Client: The target is an archaeal AsnC/Lrp transcription regulator ligand binding domain-containing protein: MVIGVTMVNVAPGKEKDVYLAVKGKKGVREVYHVFGEFDFVVIIETSSLSELNKLVDEIRGIEGVTKTQTVIGAEI

The starting antibody Fv, numbered sequentially along each chain: VH: EVQLVESGGGLVKPGGSLKLSCAASGFTFSNSHMSWVRQTPEKRLEWVAMIIPDGSVTYYPDSVKGRFTISRDNAKNTLYLQMSSLRSEDTAMYYCARIEGNKGFAYWGQGTLVTVSS VL: DIQMTQSPASQSASLGESVTITCLASQTVHYYLAWYQQKPGKSPQLLIYAASNLADGVPSRFSGSGSGTKFSFKISSLQAEDFVSYYCQQSWDSHWTFGGGTKLEIK

Backbone model:
């Protein structure tokens, strides 16, 4: 199991649409609202690094996502 | 210092057209999401349009969709609102506003008055 | 669209008192709520964003709280310049909507 934390920025007016699109993706464990440099923090859990990278690319491609930054956790 | 100066308001008959302008300075206009917000005579605030930095995507509420067009000229640091098929309920003070991330409408101009009356 | 119900529509108060204004959203807006002040003849000014964060340069006598569907805005120790109008606004849904406003009047 691979854990990732993806920070996401969103264009104004796209917050709801992006939230719902991200929350519905397979491998997304949680989506938190944050206030500061980023709009969302997304907790990702996948079976492999390859699947994690694919999911991050899908998130980056959602209409309204303006920035992403991902930190990959180690397996326990 | 952020400055937003609206112009082009005036008196127009129902069914008429009017184009508003907003001159921007004191920030990188081409990197900013911009909006028009209006205030009715009853003092209600209503969002009427938003445009992304490169101008390729625009948003409108149903009340003005198909009648109003927001646009921008990044070379001139100018935001526009083309209004057509005007109705009496479009009478309002029209404000140019800069959106700043999750802070909402952080900067507003002084407004330009549009009166739609026979 | 998310309907914002702001109350009261008007409020009388004396210098030095505290007042609280409420906004109710027709569905959750999470923390995506702002408060604006508008002086007569002027454009609105942002006071509070993300429900509880003071905008730069805003005095600490202003505060906001709440999340989801119910939000409060409080002015402590009212000063003469505070007797103006106030609006809430949600920015969660792409069709941004404002509350109906509250006019604060001096007794």
């Amino acid at each position: 199991m691979v854990i990732g934390v993806t920070m996401v920025n969103v264009a104004p007016g796209k917050e709801k649409d992006v939230y719902l699109a991200v929350k519905g993706k397979k491998g997304v464990r949680e989506v938190y609202h944050v206030f500061g440099e980023f709009d969302f923090v997304v907790i990702i859990e996948t079976s492999s690094l390859s699947e994690l990278n694919k999911l991050v690319d899908e998130i980056r491609g959602i209409e309204g996502v303006t920035k992403t930054q991902t930190v990959i956790g180690a397996e326990i | 210092e952020v400055q937003l100066v609206e112009s082009g308001g005036g008196l127009v008959k129902p069914g008429g057209s009017l184009k508003l302008s907003c001159a921007a300075s004191g920030f990188t206009f081409s990197n900013s999401h911009m909006s028009w917000v209006r205030q009715t005579p009853e003092k209600r605030l209503e969002w009427v349009a938003m445009i992304i930095p490169d101008g390729s995507v625009t948003y409108y509420p149903d009340s003005v969709k198909g009648r109003f067009t927001i646009s921008r000229d990044n070379a001139k640091n100018t935001l526009y609102l083309q209004m057509s098929s005007l109705r009496s309920e479009d009478t309002a003070m029209y404000y140019c506003a800069r959106i700043e991330g999750n802070k909402g409408f952080a900067y507003w101009g002084q407004g330009t008055l549009v009166t739609v009356s026979s | 669209d998310i309907q914002m119900t702001q109350s009261p529509a008007s409020q009388s108060a004396s210098l030095g008192e505290s007042v609280t204004i409420t906004c109710l959203a027709s569905q959750t807006v999470h923390y995506y709520l702002a408060w604006y002040q508008q002086k007569p003849g002027k454009s609105p000014q942002l006071l509070i964003y993300a429900a509880s964060n003071l905008a730069d340069g805003v005095p600490s006598r202003f505060s906001g709280s709440g999340s989801g569907t119910k939000f409060s805005f409080k002015i402590s120790s009212l000063q003469a310049e505070d007797f103006v109008s106030y609006y809430c606004q949600q920015s969660w849904d792409s069709h941004w909507t404002f509350g109906g406003g509250t006019k604060l009047e001096i007794k």

Consultant: Every structure and outcome here is computed, and none is measured.

Client: Does predicted binding survive heavy Tyr59Ala + light Tyr32Leu + light Asp93Tyr intact?

Consultant: The start has no reliable pose, so their original contacts are unknown. Predicted binding weakens, and the variant offers no dependable pose to explain why.

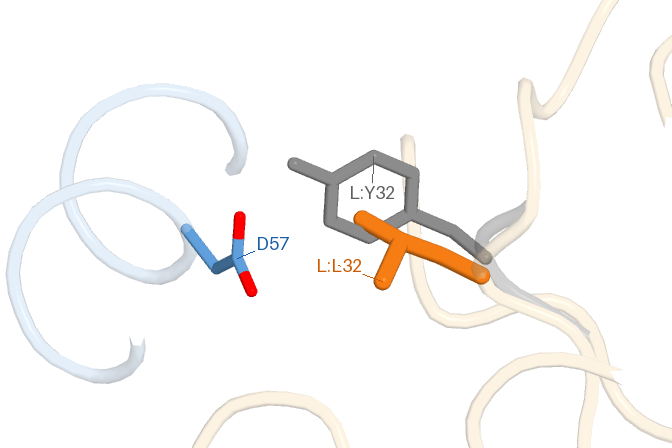
Light Tyr32Leu near target Asp57, with the old binder laid onto the new pose (old side chain gray, new orange, target blue). In every panel, a dashed line is a polar contact in that particular model; the text counts only contacts that most of the models share.

Client: Is heavy His33Asn + heavy Ile99Thr + light Asp93Glu predicted to bind less well than the start?

Consultant: Yes, less well in the prediction. Contacts are uncertain before and after, so we keep the start.

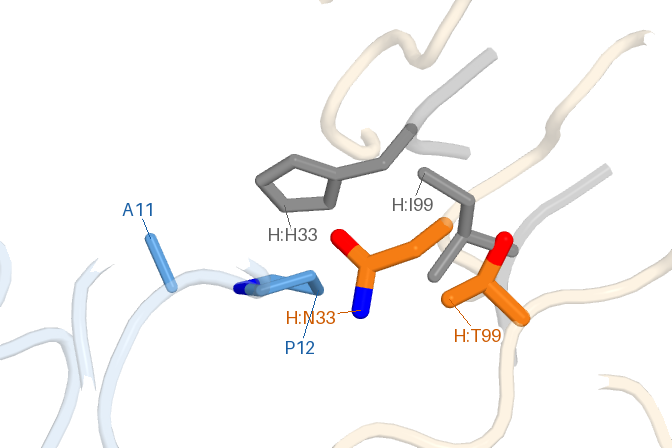
Heavy His33Asn + Ile99Thr with target Ala11 and Pro12.

Client: Would heavy Asn102Gln + light Ser91Arg be expected to raise or lower binding?

Consultant: Raise it greatly, most likely, and a credible pose appears. Heavy Gln102, in CDR-H3, hydrogen-bonds to target Asp39 and the loop backbone of Val34, Gly36 and Phe38, and rests against Phe35. Light Arg91, in CDR-L3, forms a salt bridge with target Glu15. Longer reach and complementary charge may both help. This becomes the best design so far.

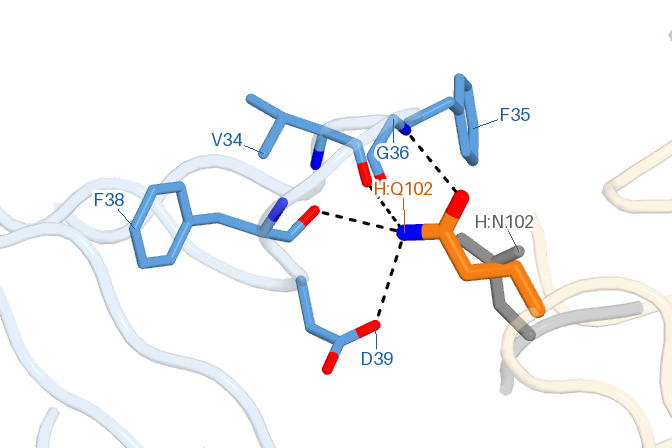
Heavy Asn102Gln with target Val34, Phe35, Gly36, Phe38 and Asp39.

Client: Heavy Tyr59 touches target Lys14, while light His30 meets target Tyr19 and hydrogen-bonds to target His33. Would heavy Tyr59Phe + light His30Arg beat the best design so far?

Consultant: Probably not; it would fall far short, with no trustworthy pose. Arginine may fit poorly where histidine's ring sits, though either mutation could be responsible.

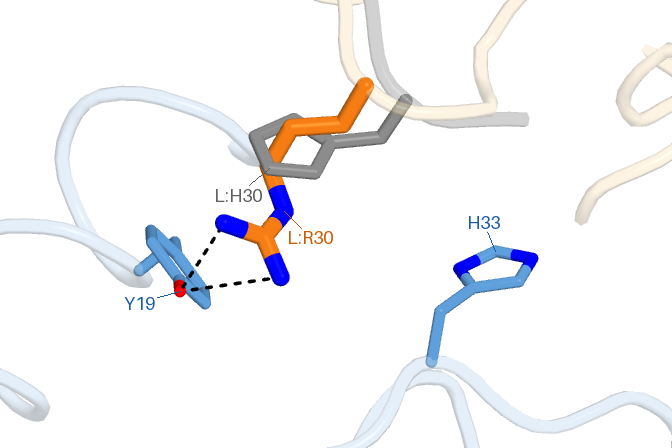
Light His30Arg with target Tyr19 and His33.

Client: Light Tyr31 and Ala50 contact target Phe35, and light Arg91 pairs with Glu15. I'm planning light Tyr31His + Ala50Val + Arg91Leu. What happens?

Consultant: Predicted binding decreases sharply, and the pose becomes uncertain. Leucine cannot form the salt bridge, which is one plausible cause.

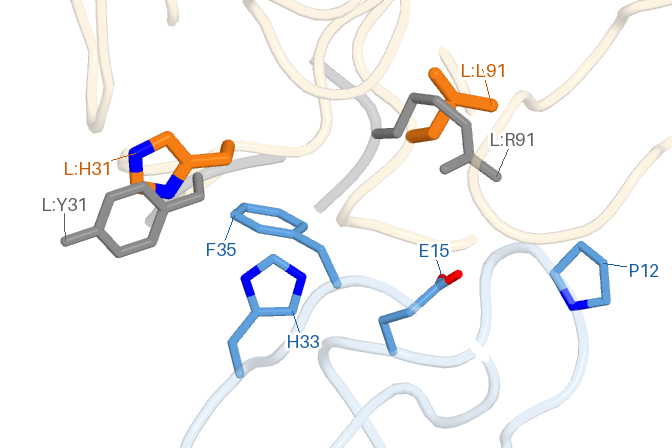
Light Tyr31His + Arg91Leu with target Pro12, Glu15, His33 and Phe35.

Client: Does modelled binding survive light Ala50Gly, which removes a CDR-L2 methyl beside target Phe35?

Consultant: Yes, and it is predicted to improve. Glycine only grazes Phe35, so the gain may come from extra room or backbone freedom. We carry it forward.

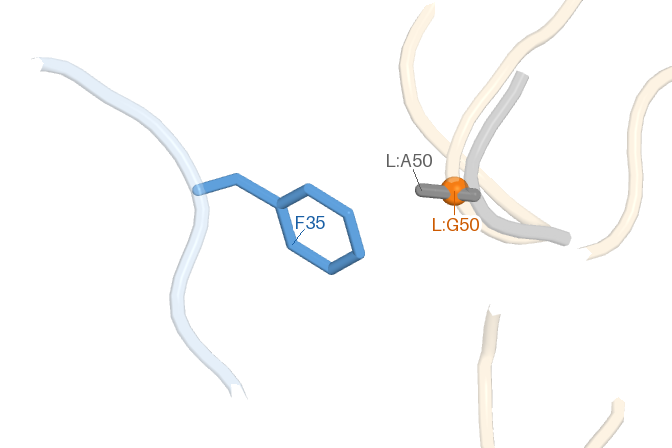
Light Ala50Gly with target Phe35.

Client: Heavy Ile99 lies against target Pro12, and light Gly50 skims Phe35. Is heavy Ile99Val + light Gly50Asp expected to bind less well than the best design so far?

Consultant: Yes, far less well, as modelled. Valine still touches Pro12 and aspartate presses on Phe35, but light His30 loses target Tyr19 and light Tyr31 loses target His33. A charge against the phenyl ring may shift the light chain.

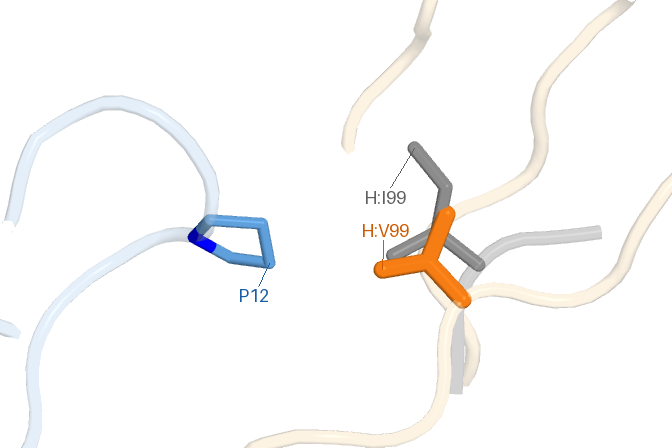
Heavy Ile99Val with target Pro12.

Client: Heavy Met50 just brushes target Pro12. Would heavy Met50Ile be predicted to raise or lower binding?

Consultant: Lower it, most likely. Isoleucine makes no lasting target contact, and light Ser94 loses target Gly13. Flexible methionine may fit here better than a branched side chain.

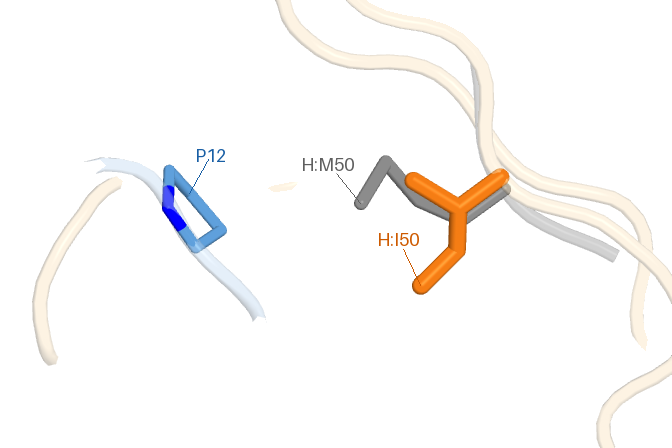
Heavy Met50Ile with target Pro12.

Client: Take heavy Ile99, on target Pro12, and light Arg91, paired with Glu15. Would heavy Ile99Arg + light Arg91Ile beat the best design so far?

Consultant: Probably not; it would fall far short, without a reliable pose. Moving the positive charge to the heavy chain apparently cannot replace the salt bridge.

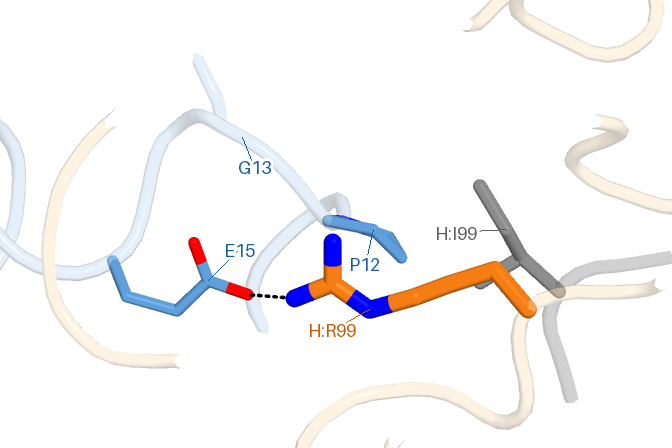
Heavy Ile99Arg with target Pro12, Gly13 and Glu15.

Client: Heavy Gln102 grips the target's Val34 loop, light His30 meets Tyr19 and His33, and light Arg91 holds Glu15. I'm planning heavy Gln102Asn + light His30Ile + light Arg91Ser. What happens?

Consultant: Computed binding decreases steeply. The shorter asparagine keeps target Val34, Phe35 and Asp39 but misses the Gly36 and Phe38 backbone. Isoleucine retains only packing on target His33, and serine hardly reaches Glu15. Light Tyr32 gains Phe35, while light Tyr31 loses His33. The lost polar bonds probably add up.

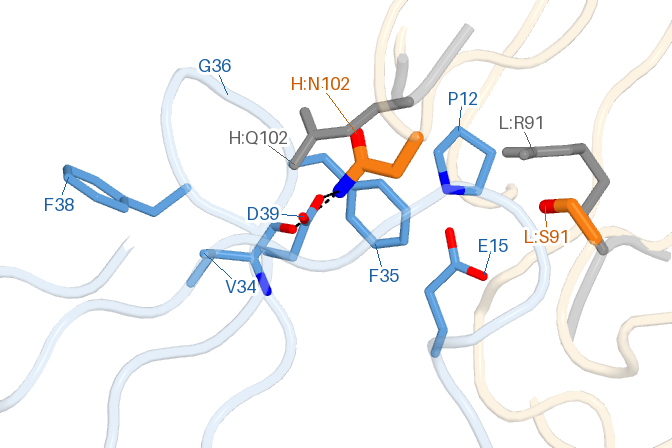
Heavy Gln102Asn + light Arg91Ser with target Glu15, Val34, Phe35, Gly36, Phe38 and Asp39.

Client: Light Tyr32 touches target Glu15 and hydrogen-bonds to target His33, while light Arg91 and Asp93 pair with Glu15 and Lys16. Does computed binding survive light Tyr32Val + Arg91Asn + Asp93Lys intact?

Consultant: No, it is expected to weaken greatly, and no convincing pose remains. Neither salt bridge can form, and the new lysine may repel Lys16.

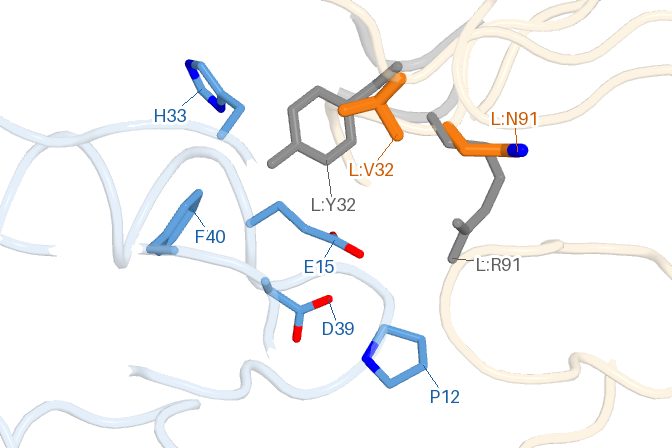
Light Tyr32Val + Arg91Asn laid onto the earlier pose, with target Glu15, His33, Asp39 and Phe40.

Client: Heavy Tyr59 rests on target Lys14, and light Asn53 grazes Phe35. Is heavy Tyr59Phe + light Asn53Lys predicted to bind less well than the best design so far?

Consultant: Yes, the prediction is weaker. Phenylalanine keeps Lys14 and lysine lies against Phe35, so the contacts don't explain the drop.

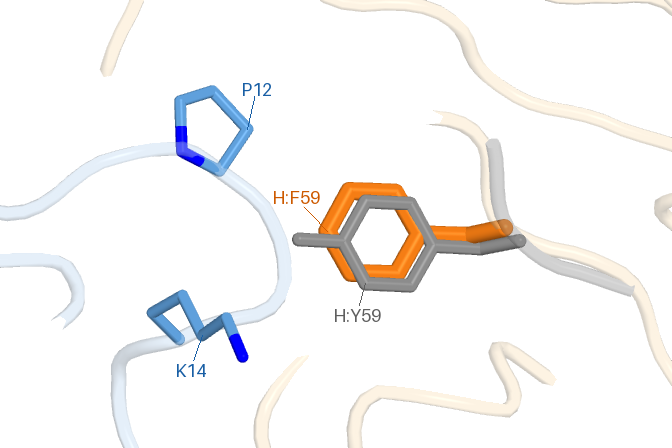
Heavy Tyr59Phe with target Pro12 and Lys14.

Client: Light His30 and Tyr32 both hydrogen-bond to target His33, and light Arg91 pairs with Glu15. Would light His30Tyr + Tyr32Asp + Arg91Leu be expected to raise or lower binding?

Consultant: Lower it greatly, most likely, leaving the pose unresolved. Besides the missing salt bridge, aspartate near target Glu15 and Asp39 could be repelled.

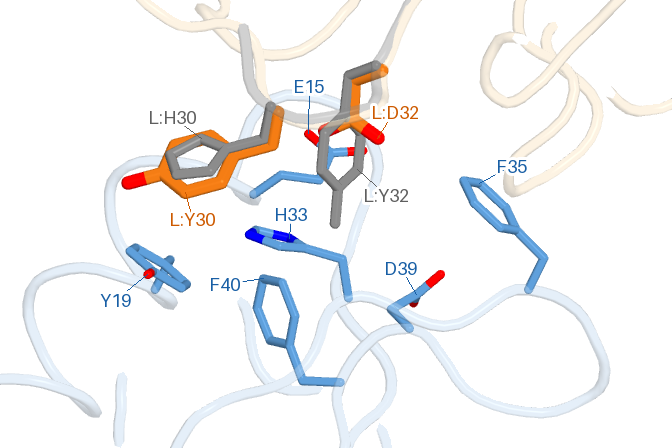
Light Tyr32Asp + His30Tyr laid onto the earlier pose, with target Glu15, Tyr19, His33 and Asp39.

Client: Heavy Ile52 has no stable contact, heavy Ile99 touches target Pro12, and light Ser94 touches Gly13. Would heavy Ile52Val + heavy Ile99Tyr + light Ser94Arg beat the best design so far?

Consultant: Most likely, yes. Valine stays clear of the target, tyrosine and arginine keep Pro12 and Gly13, and light Trp92 gains target Phe40. Aromatic rings often stack well on proline, but no mutation can be credited alone. All three carry forward.

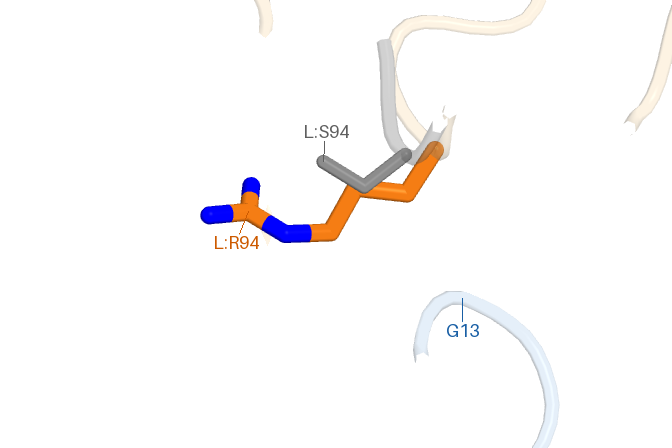
Light Ser94Arg with target Gly13.

Client: Light Asn53 skims target Phe35, and light Arg94 lies on Gly13. I'm planning light Asn53Ser + Arg94Lys. What happens?

Consultant: Predicted binding decreases. Serine loses touch with the target, while lysine keeps Gly13. Either the lost contact or arginine's broader, flat tip could matter.

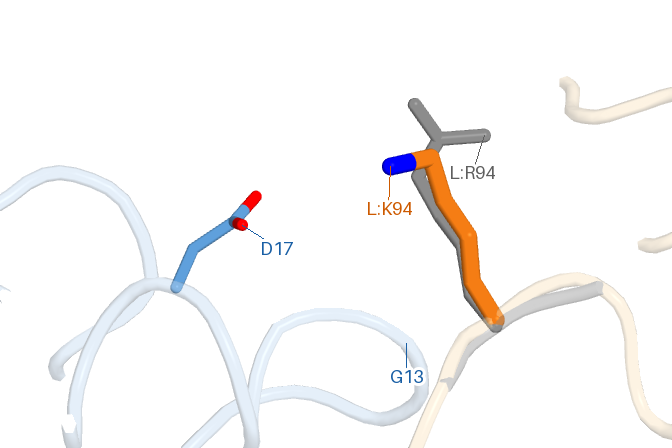
Light Arg94Lys with target Gly13 and Asp17.

Client: Light Tyr32 hydrogen-bonds to target His33, with light Asn53 still near Phe35 and light Arg94 on Gly13. Does predicted binding survive light Tyr32Phe + Asn53Asp + Arg94Ser intact?

Consultant: No, it weakens greatly in the model, and the pose is no longer dependable. Serine at 94 supported a pose earlier, which points toward the missing hydroxyl or the new charge near Phe35.

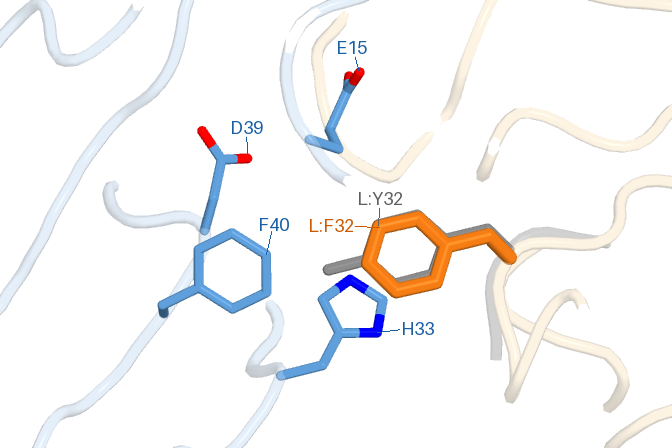
Light Tyr32Phe with target Glu15, His33, Asp39 and Phe40.

Client: Which design is best overall, and what does this target want?

Consultant: The design with heavy Ile52Val + Ile99Tyr + Asn102Gln and light Ala50Gly + Ser91Arg + Ser94Arg has a confident modelled interface and is predicted to bind far better than the start: VH: EVQLVESGGGLVKPGGSLKLSCAASGFTFSNSHMSWVRQTPEKRLEWVAMIVPDGSVTYYPDSVKGRFTISRDNAKNTLYLQMSSLRSEDTAMYYCARYEGQKGFAYWGQGTLVTVSS VL: DIQMTQSPASQSASLGESVTITCLASQTVHYYLAWYQQKPGKSPQLLIYGASNLADGVPSRFSGSGSGTKFSFKISSLQAEDFVSYYCQQRWDRHWTFGGGTKLEIK

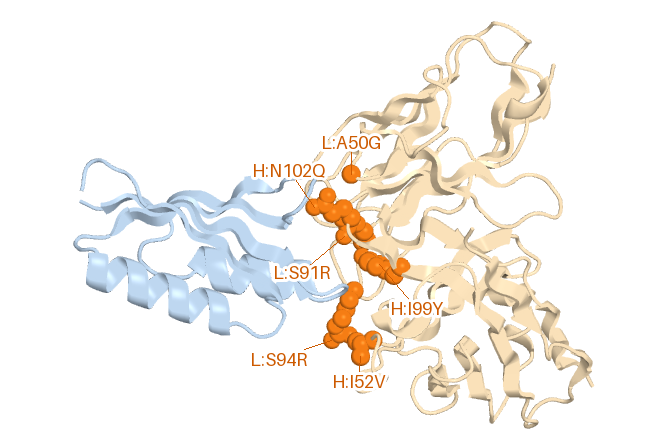
The final complex, with the target pale blue, the binder pale orange and side chains differing from the start as orange spheres.

Consultant: The predictions favor glutamine at heavy 102, long enough to hydrogen-bond along the target's Val34 to Phe38 loop and to Asp39. They favor opposite charges facing the target helix: light Arg91 for Glu15 and light Asp93 for Lys16.

Rings supply much of the rest. Light His30, Tyr31 and Tyr32 surround target His33, with His30 and Tyr32 hydrogen-bonding to it. Light Trp92 spans target Glu15, Lys16, Tyr19, His33 and Phe40. Heavy His33 and Tyr99 cover target Pro12, and light Arg94 and Trp96 cover Gly13.

Single mutations favor glycine over alanine at light 50 and methionine over isoleucine at heavy 50. With less certainty, since the mutations come in groups, the predictions argue against removing the salt bridges, shortening heavy Gln102, replacing light His30 or Tyr32, or placing charges beside target Phe35.